The target is a plasmid-related protein from Burkholderiales, and the sequence used here may be a single domain of it. The binding site is mostly helical, with exposed methionines and leucines alongside arginines and a few loop residues.

Target sequence: MSTMEEMLVSRYGVLLTLADCAALLNRSADGLRILLYKDLEISYKLRAAKVKIGKRILFKANELARILDEA

The starting binder is a 121-residue nanobody: DVQLVESGGGLVQAGGSLRLSCAASGFTDGVNVLYWGRQAPGKGREWVSGIIIGRGNTAYASSVKGRFTISRDNAKNTLYLQMNNLKPEDTALYYCARIELSKSDTLYRYWGQGTQVTVSS

Here is the predicted structure of the unmutated complex.
Amino acid sequence: MSTMEEMLVSRYGVLLTLADCAALLNRSADGLRILLYKDLEISYKLRAAKVKIGKRILFKANELARILDEA
Amino acid sequence: DVQLVESGGGLVQAGGSLRLSCAASGFTDGVNVLYWGRQAPGKGREWVSGIIIGRGNTAYASSVKGRFTISRDNAKNTLYLQMNNLKPEDTALYYCARIELSKSDTLYRYWGQGTQVTVSS
Repeated sequence: MSTMEEMLVSRYGVLLTLADCAALLNRSADGLRILLYKDLEISYKLRAAKVKIGKRILFKANELARILDEA
Repeated sequence: DVQLVESGGGLVQAGGSLRLSCAASGFTDGVNVLYWGRQAPGKGREWVSGIIIGRGNTAYASSVKGRFTISRDNAKNTLYLQMNNLKPEDTALYYCARIELSKSDTLYRYWGQGTQVTVSS
């Protein structure tokens, strides 16, 4: 587990809500939702980190950490 | 524009302590993670410690855990690294870093010029 992933898990758990991910990226929840559906490199990476459980959109902390580490 | 300026490095004997500072200016909308990295001569960059803005959750590389402490002063926009029980293998250029998701939806990583820490045996 990388240092980045450890921090994210410590704060948010292994899965982040849409609101948590938005806060991490310094965006509104609506802003993040719009970003997810764009045709951009970051959008593809975020969709790959996304998990849908029922009607809820969540994000895997390990994948978010990888995205931030590769910046 | 984001600017990160590290200070507090120097020459210290093994077992000694130093406190590094990172002054952030240009007040930015960025990803809510700040961290310290280091780079020894001829080696790649190594994550040292990070902190989440707000709740203040932290993490440390195994090589520094128990010896180094990261902290942040929100009012002064300053990140700190307290380094205790320093070892020769801690010798490196230390830099602070910030990741920013730009308004054009691109991730950028910023870091300062760094501050040298040299630990003599």

All structures and outcomes are computed, and none is confirmed by experiment. Numbering is sequential along each chain and follows no antibody scheme.

At the outset, the binder's CDR1 loop touches target M4, M7, L68 and the stretch from A23 to L25. CDR2 lies along the helix bearing M7 and R11, while CDR3 reaches R27, K38 and the target's C-terminus. Every mutation is in the binder, and each design is built on and compared with the template, the best design so far.

## Design 1

V33→I + L101→G leaves predicted binding about the same. In CDR1, isoleucine keeps valine's contacts with target M4 and M7 and also reaches L24. In CDR3, glycine gives up the packing and backbone hydrogen bond with target R27. Gain and loss may cancel, and the starting nanobody remains the template.

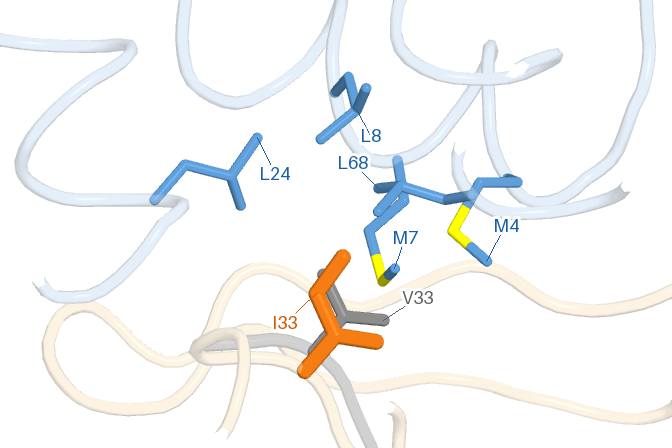
V33→I beside target M4, M7 and L24, with the old side chain gray, the new one orange and target residues blue. Each close-up shows one of several predicted models, with close polar atoms joined by dashes; the text follows the consensus of the predictions, so the two can differ.

## Design 2

Following V33→I + L101→F, the modelled complex shows improved binding. Phenylalanine also lacks the backbone bond, but it lies against target L25, R27 and L35. Only position 101 differs from design 1, so the advantage over that design probably comes from the ring covering this patch. Both mutations enter the template.

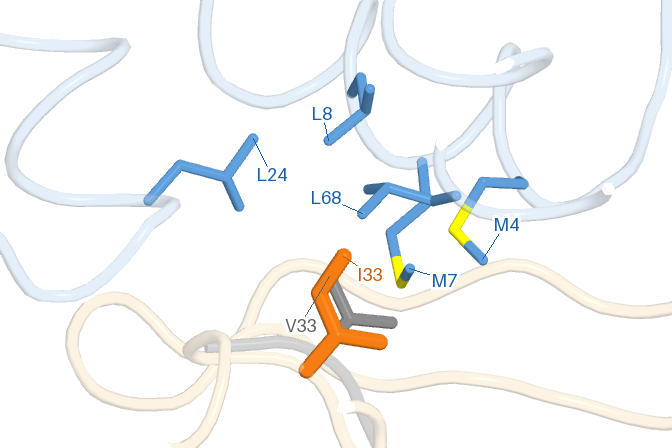
V33→I among target M4, M7, L8, L24 and L68.

## Design 3

Predicted affinity after I33→V + G50→I stands far below the template's. The new CDR2 isoleucine takes over target M4 and M7, while binder V33 only grazes target L24. The binder shifts, and its N32 loses a hydrogen bond to target A23. A side chain at position 50 may push CDR1 out of place, though neither mutation is tested alone.

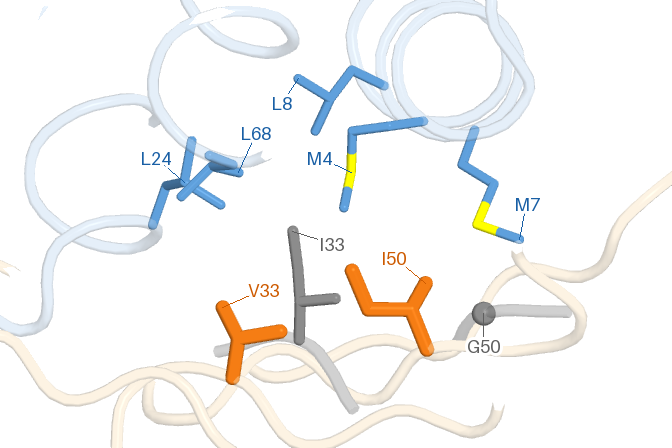
I33→V + G50→I near target M4, M7 and L24.

## Design 4

In a word, the prediction for F101→M + S104→Y is worse. Methionine retains target L25 and R27 but loses L35, and position 104, also in CDR3, merely brushes target L40 with either side chain. A flexible chain may cover less of the patch than the ring, with nothing gained in return.

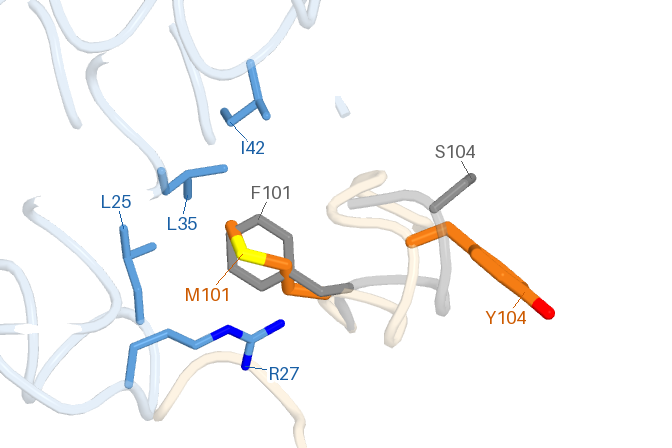
F101→M + S104→Y with target L25, R27, L35 and I42.

## Design 5

With I52→D + R109→Y, predicted binding worsens sharply. In the template, CDR2's I52 rests on target M7, L8 and R11, and CDR3's R109 hydrogen-bonds to the target backbone at D69 and A71. The mutant cannot be placed reliably, so its contacts are unknown. A charge in a largely nonpolar spot could be costly, as could removing arginine's hydrogen-bond donors.

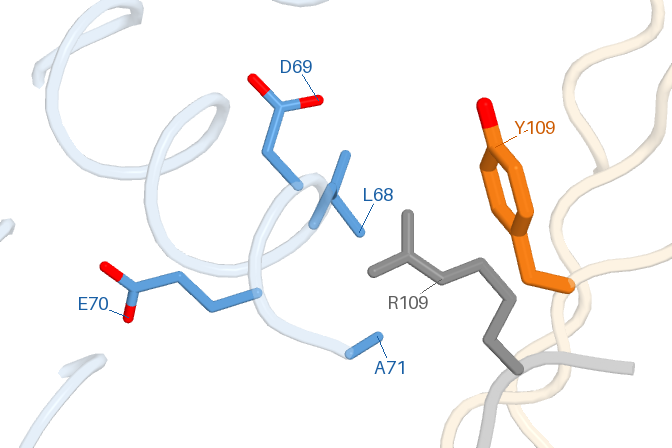
R109→Y beside target residues L68 to A71.

## Design 6

Following N57→V + R109→Y, computed binding is severely impaired. Valine's side chain cannot form the hydrogen bonds that CDR2's N57 makes with target S10, but again there is no trustworthy structure to inspect. R109→Y is shared with design 5, which casts suspicion on it without isolating its effect.

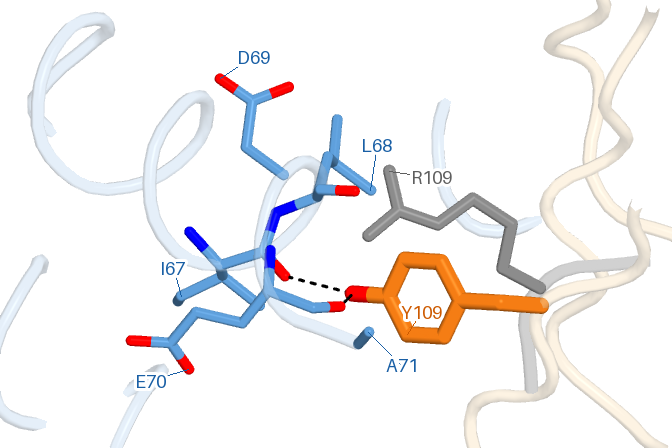
R109→Y with target residues I67 to A71.

## Design 7

Expected affinity after N32→L + L107→Y falls far below that of the template. There, CDR1's N32 hydrogen-bonds to the backbone of target A23 and L24, and CDR3's L107 touches target I42. Leucine may disturb the polar anchor, or tyrosine may be too bulky. The mutant's position is too uncertain to decide.

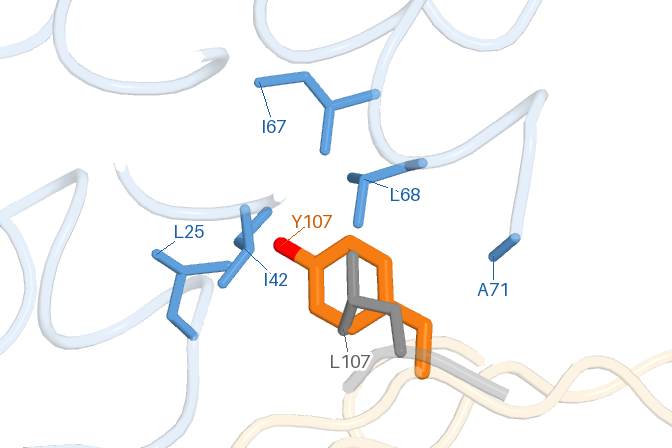
L107→Y near target I42, I67 and A71.

## Design 8

The computed verdict on T58→Y + F101→I is much worse. Isoleucine keeps target L25 and R27 but, like methionine, misses L35. In CDR2, tyrosine loses threonine's faint contact with target M7 and S10, and neighbouring A59 comes away from target T3 and E6. Either loop could account for the decline.

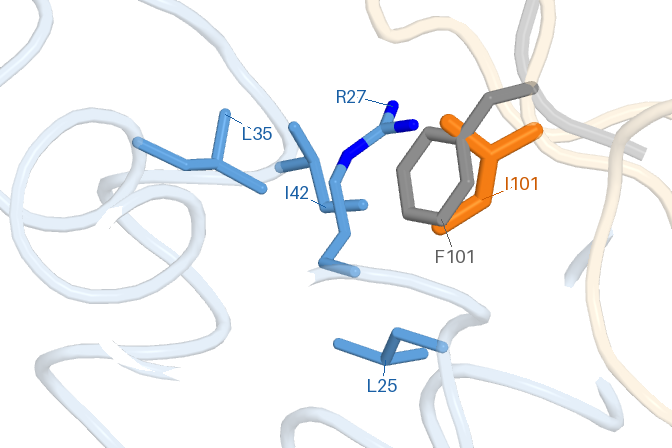
F101→I beside target L25, R27, L35 and I42.

## Design 9

For I51→R + I52→T, predicted binding drops steeply. The smaller, more polar threonine holds target M7 and R11 but loses L8, and binder G30 loses its backbone bond to target N26. Position 51 scarcely meets target M7 before or after, so arginine might instead unsettle CDR2 itself. The contacts alone hardly explain so large a drop.

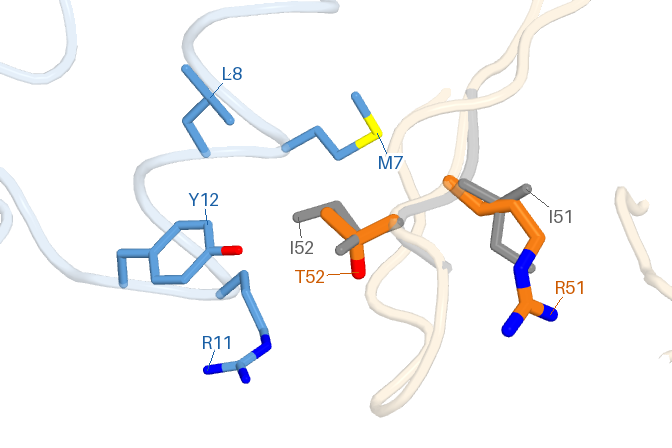
I51→R + I52→T near target M7, L8, R11 and Y12.

## Design 10

Following Y35→F + I52→W, the modelled complex binds far more weakly. CDR1's F35 gains contact with target M4 and M7, and tryptophan trades target R11 for L24. However, binder N32 loses its hydrogen bonds to target A23 and L24. The large indole may crowd that anchor, at a cost the new packing does not repay.

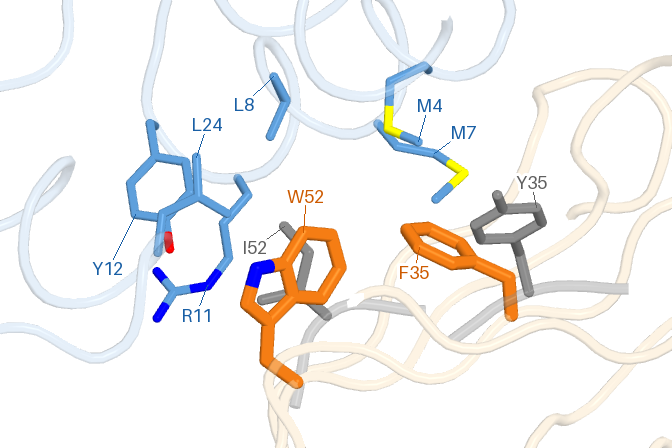
Y35→F + I52→W among target M4, M7, L8, R11 and L24.

## Design 11

Predicted affinity after D29→H + F101→Q is about level with the template's. Position 29, in CDR1, only skims target N26 in either form. Glutamine replaces the ring's packing with hydrogen bonds to target R27 and the L25 backbone, suggesting that this patch accepts a polar partner too. Neither mutation is carried forward.

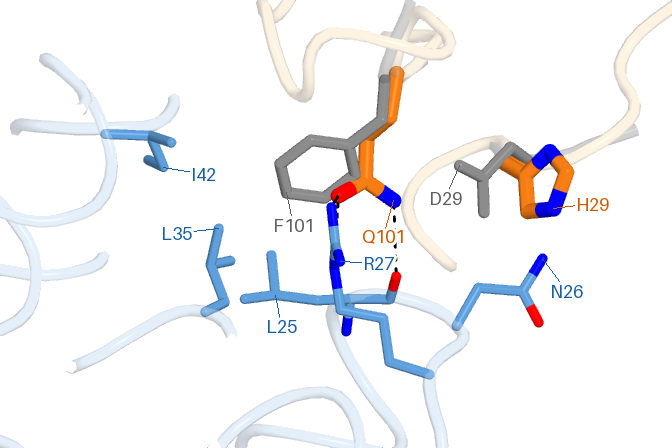
D29→H + F101→Q with target L25, N26, R27 and L35.

## Design 12

Put simply, N57→T + I99→Y is predicted to be better. In CDR3, tyrosine keeps isoleucine's contacts with target L68 and A71, reaches M4 and hydrogen-bonds to the L68 backbone. Threonine exchanges the hydrogen bonds to target S10 for packing and stays against R11, while binder F101 loses target L35. Tyrosine's ring and hydroxyl plausibly suit a nonpolar patch with accessible backbone, but credit cannot be divided. Both mutations join the template.

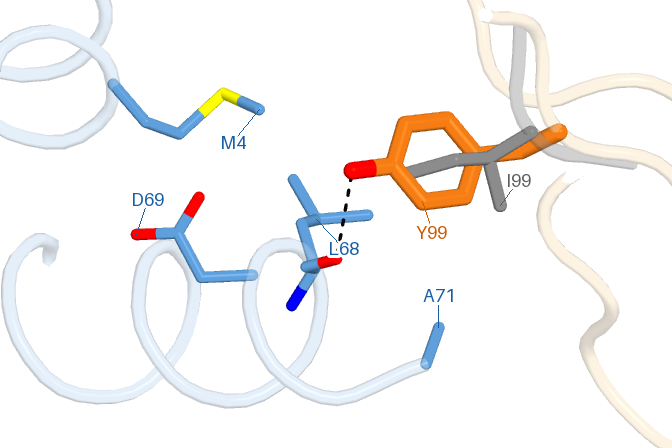
I99→Y beside target M4, L68, D69 and A71.

## Design 13

V31→D + G50→L greatly weakens predicted binding. CDR1's valine sits against target L24, L25 and L68, whereas aspartate only grazes N26. Leucine at binder position 50 finds little to grip, the binder shifts, and its N32 loses the bonds to target A23 and L24. Both charge near the leucines and bulk at position 50 are plausible causes.

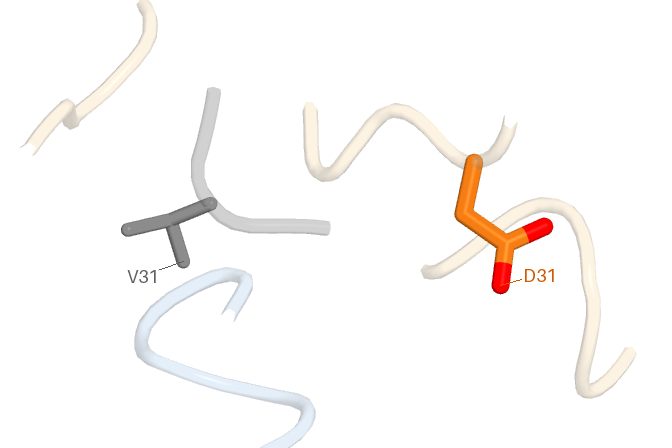
V31→D, with the old binder laid onto the new pose and no target residue close enough to draw.

## Design 14

Following A59→V + D105→V, modelled binding is essentially unchanged. In CDR2, V59 adds target E6 to the existing M7 contact. In CDR3, V105 keeps target L40 but gives up L35 and the salt bridges to R27 and K38. Those bridges may contribute little, or the added packing may offset their loss. The template stays as it is.

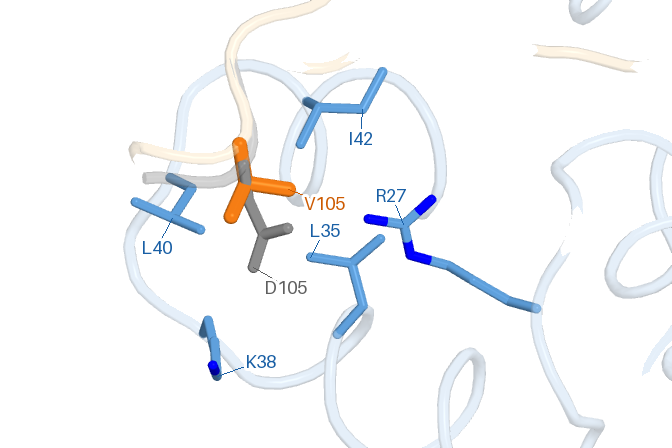
D105→V near target R27, L35, K38 and L40.

## Design 15

Computed affinity after G30→A + R55→S rises above the template's. In CDR2, serine still touches target R11 but no longer holds a positive charge beside it. In CDR1, alanine preserves the backbone bond to target N26 and may stiffen the loop. Relief of repulsion is a likely, though unisolated, explanation. The gain comes despite binder D29 losing a salt bridge to target R27 and binder V31 losing target L24 and L68. Both mutations are kept.

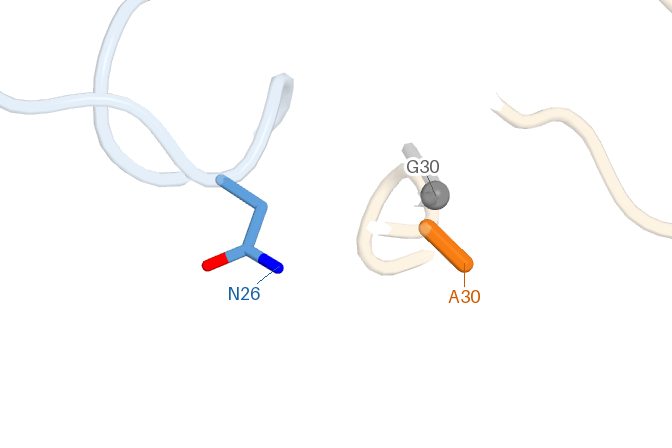
G30→A beside target N26.

## Design 16

In short, the prediction for I33→F + G50→W is far worse. Phenylalanine leaves target M4 and M7 and lies on L24 and L68, while tryptophan meets M7, R11 and Y12, where glycine hardly reached M7. Binder N32 again loses its bonds to target A23 and L24, suggesting that the rings displace CDR1. The pair is not retained.

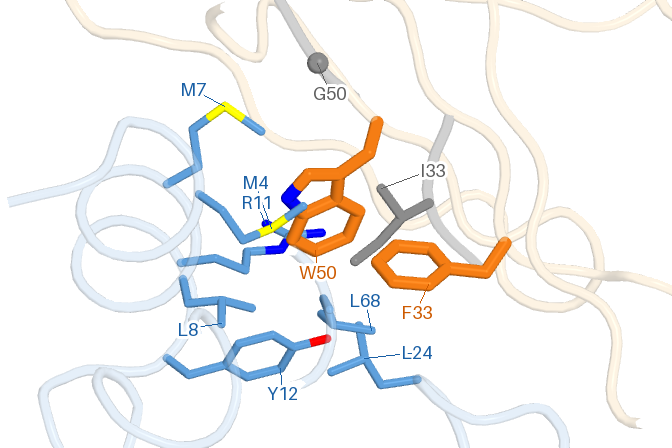
I33→F + G50→W among target M7, R11, Y12, L24 and L68.

## What the target wants

The best design is design 15, which carries G30→A + V33→I + R55→S + N57→T + I99→Y + L101→F. It is predicted to bind far better than the starting nanobody, and its interface is modelled with confidence.

Final sequence: DVQLVESGGGLVQAGGSLRLSCAASGFTDAVNILYWGRQAPGKGREWVSGIIIGSGTTAYASSVKGRFTISRDNAKNTLYLQMNNLKPEDTALYYCARYEFSKSDTLYRYWGQGTQVTVSS

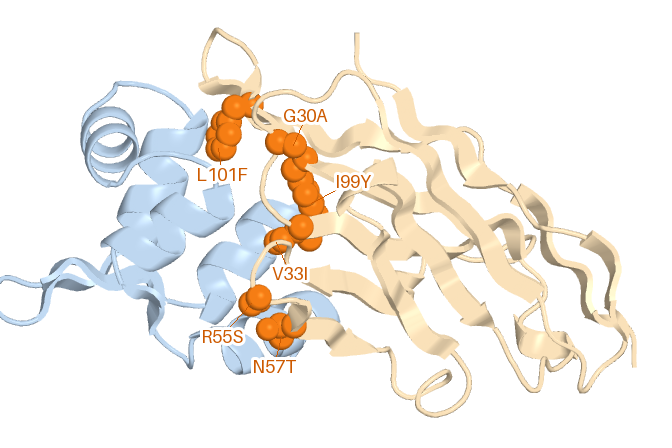
The final complex, with the target pale blue, the binder pale orange and side chains that differ from the start as orange spheres.

The predictions favor moderately sized nonpolar side chains at binder positions 33 and 52. Isoleucines there, with framework W47, cover target M4, M7 and L24. Binder N32 holds the target backbone at A23 and L24, and every design seen to lose either bond fares far worse. At the target's C-terminus, the favored binder offers Y99 and R109, each combining packing with hydrogen bonding to the backbone. Position 101 suits phenylalanine against target L25 and R27, with glutamine apparently tolerated. Near target R11, small neutral residues are favored at binder positions 55 and 57, while the salt bridges of binder D105 appear dispensable.

Because mutations come in pairs, the cautions are inferences. The predictions favor keeping glycine at binder position 50 and avoiding a polar or oversized residue at 52, an acid at 31, a positive charge at 55 and tyrosine at 109. Added bulk appears useful only when it leaves CDR1's hydrogen bonds to the target backbone intact.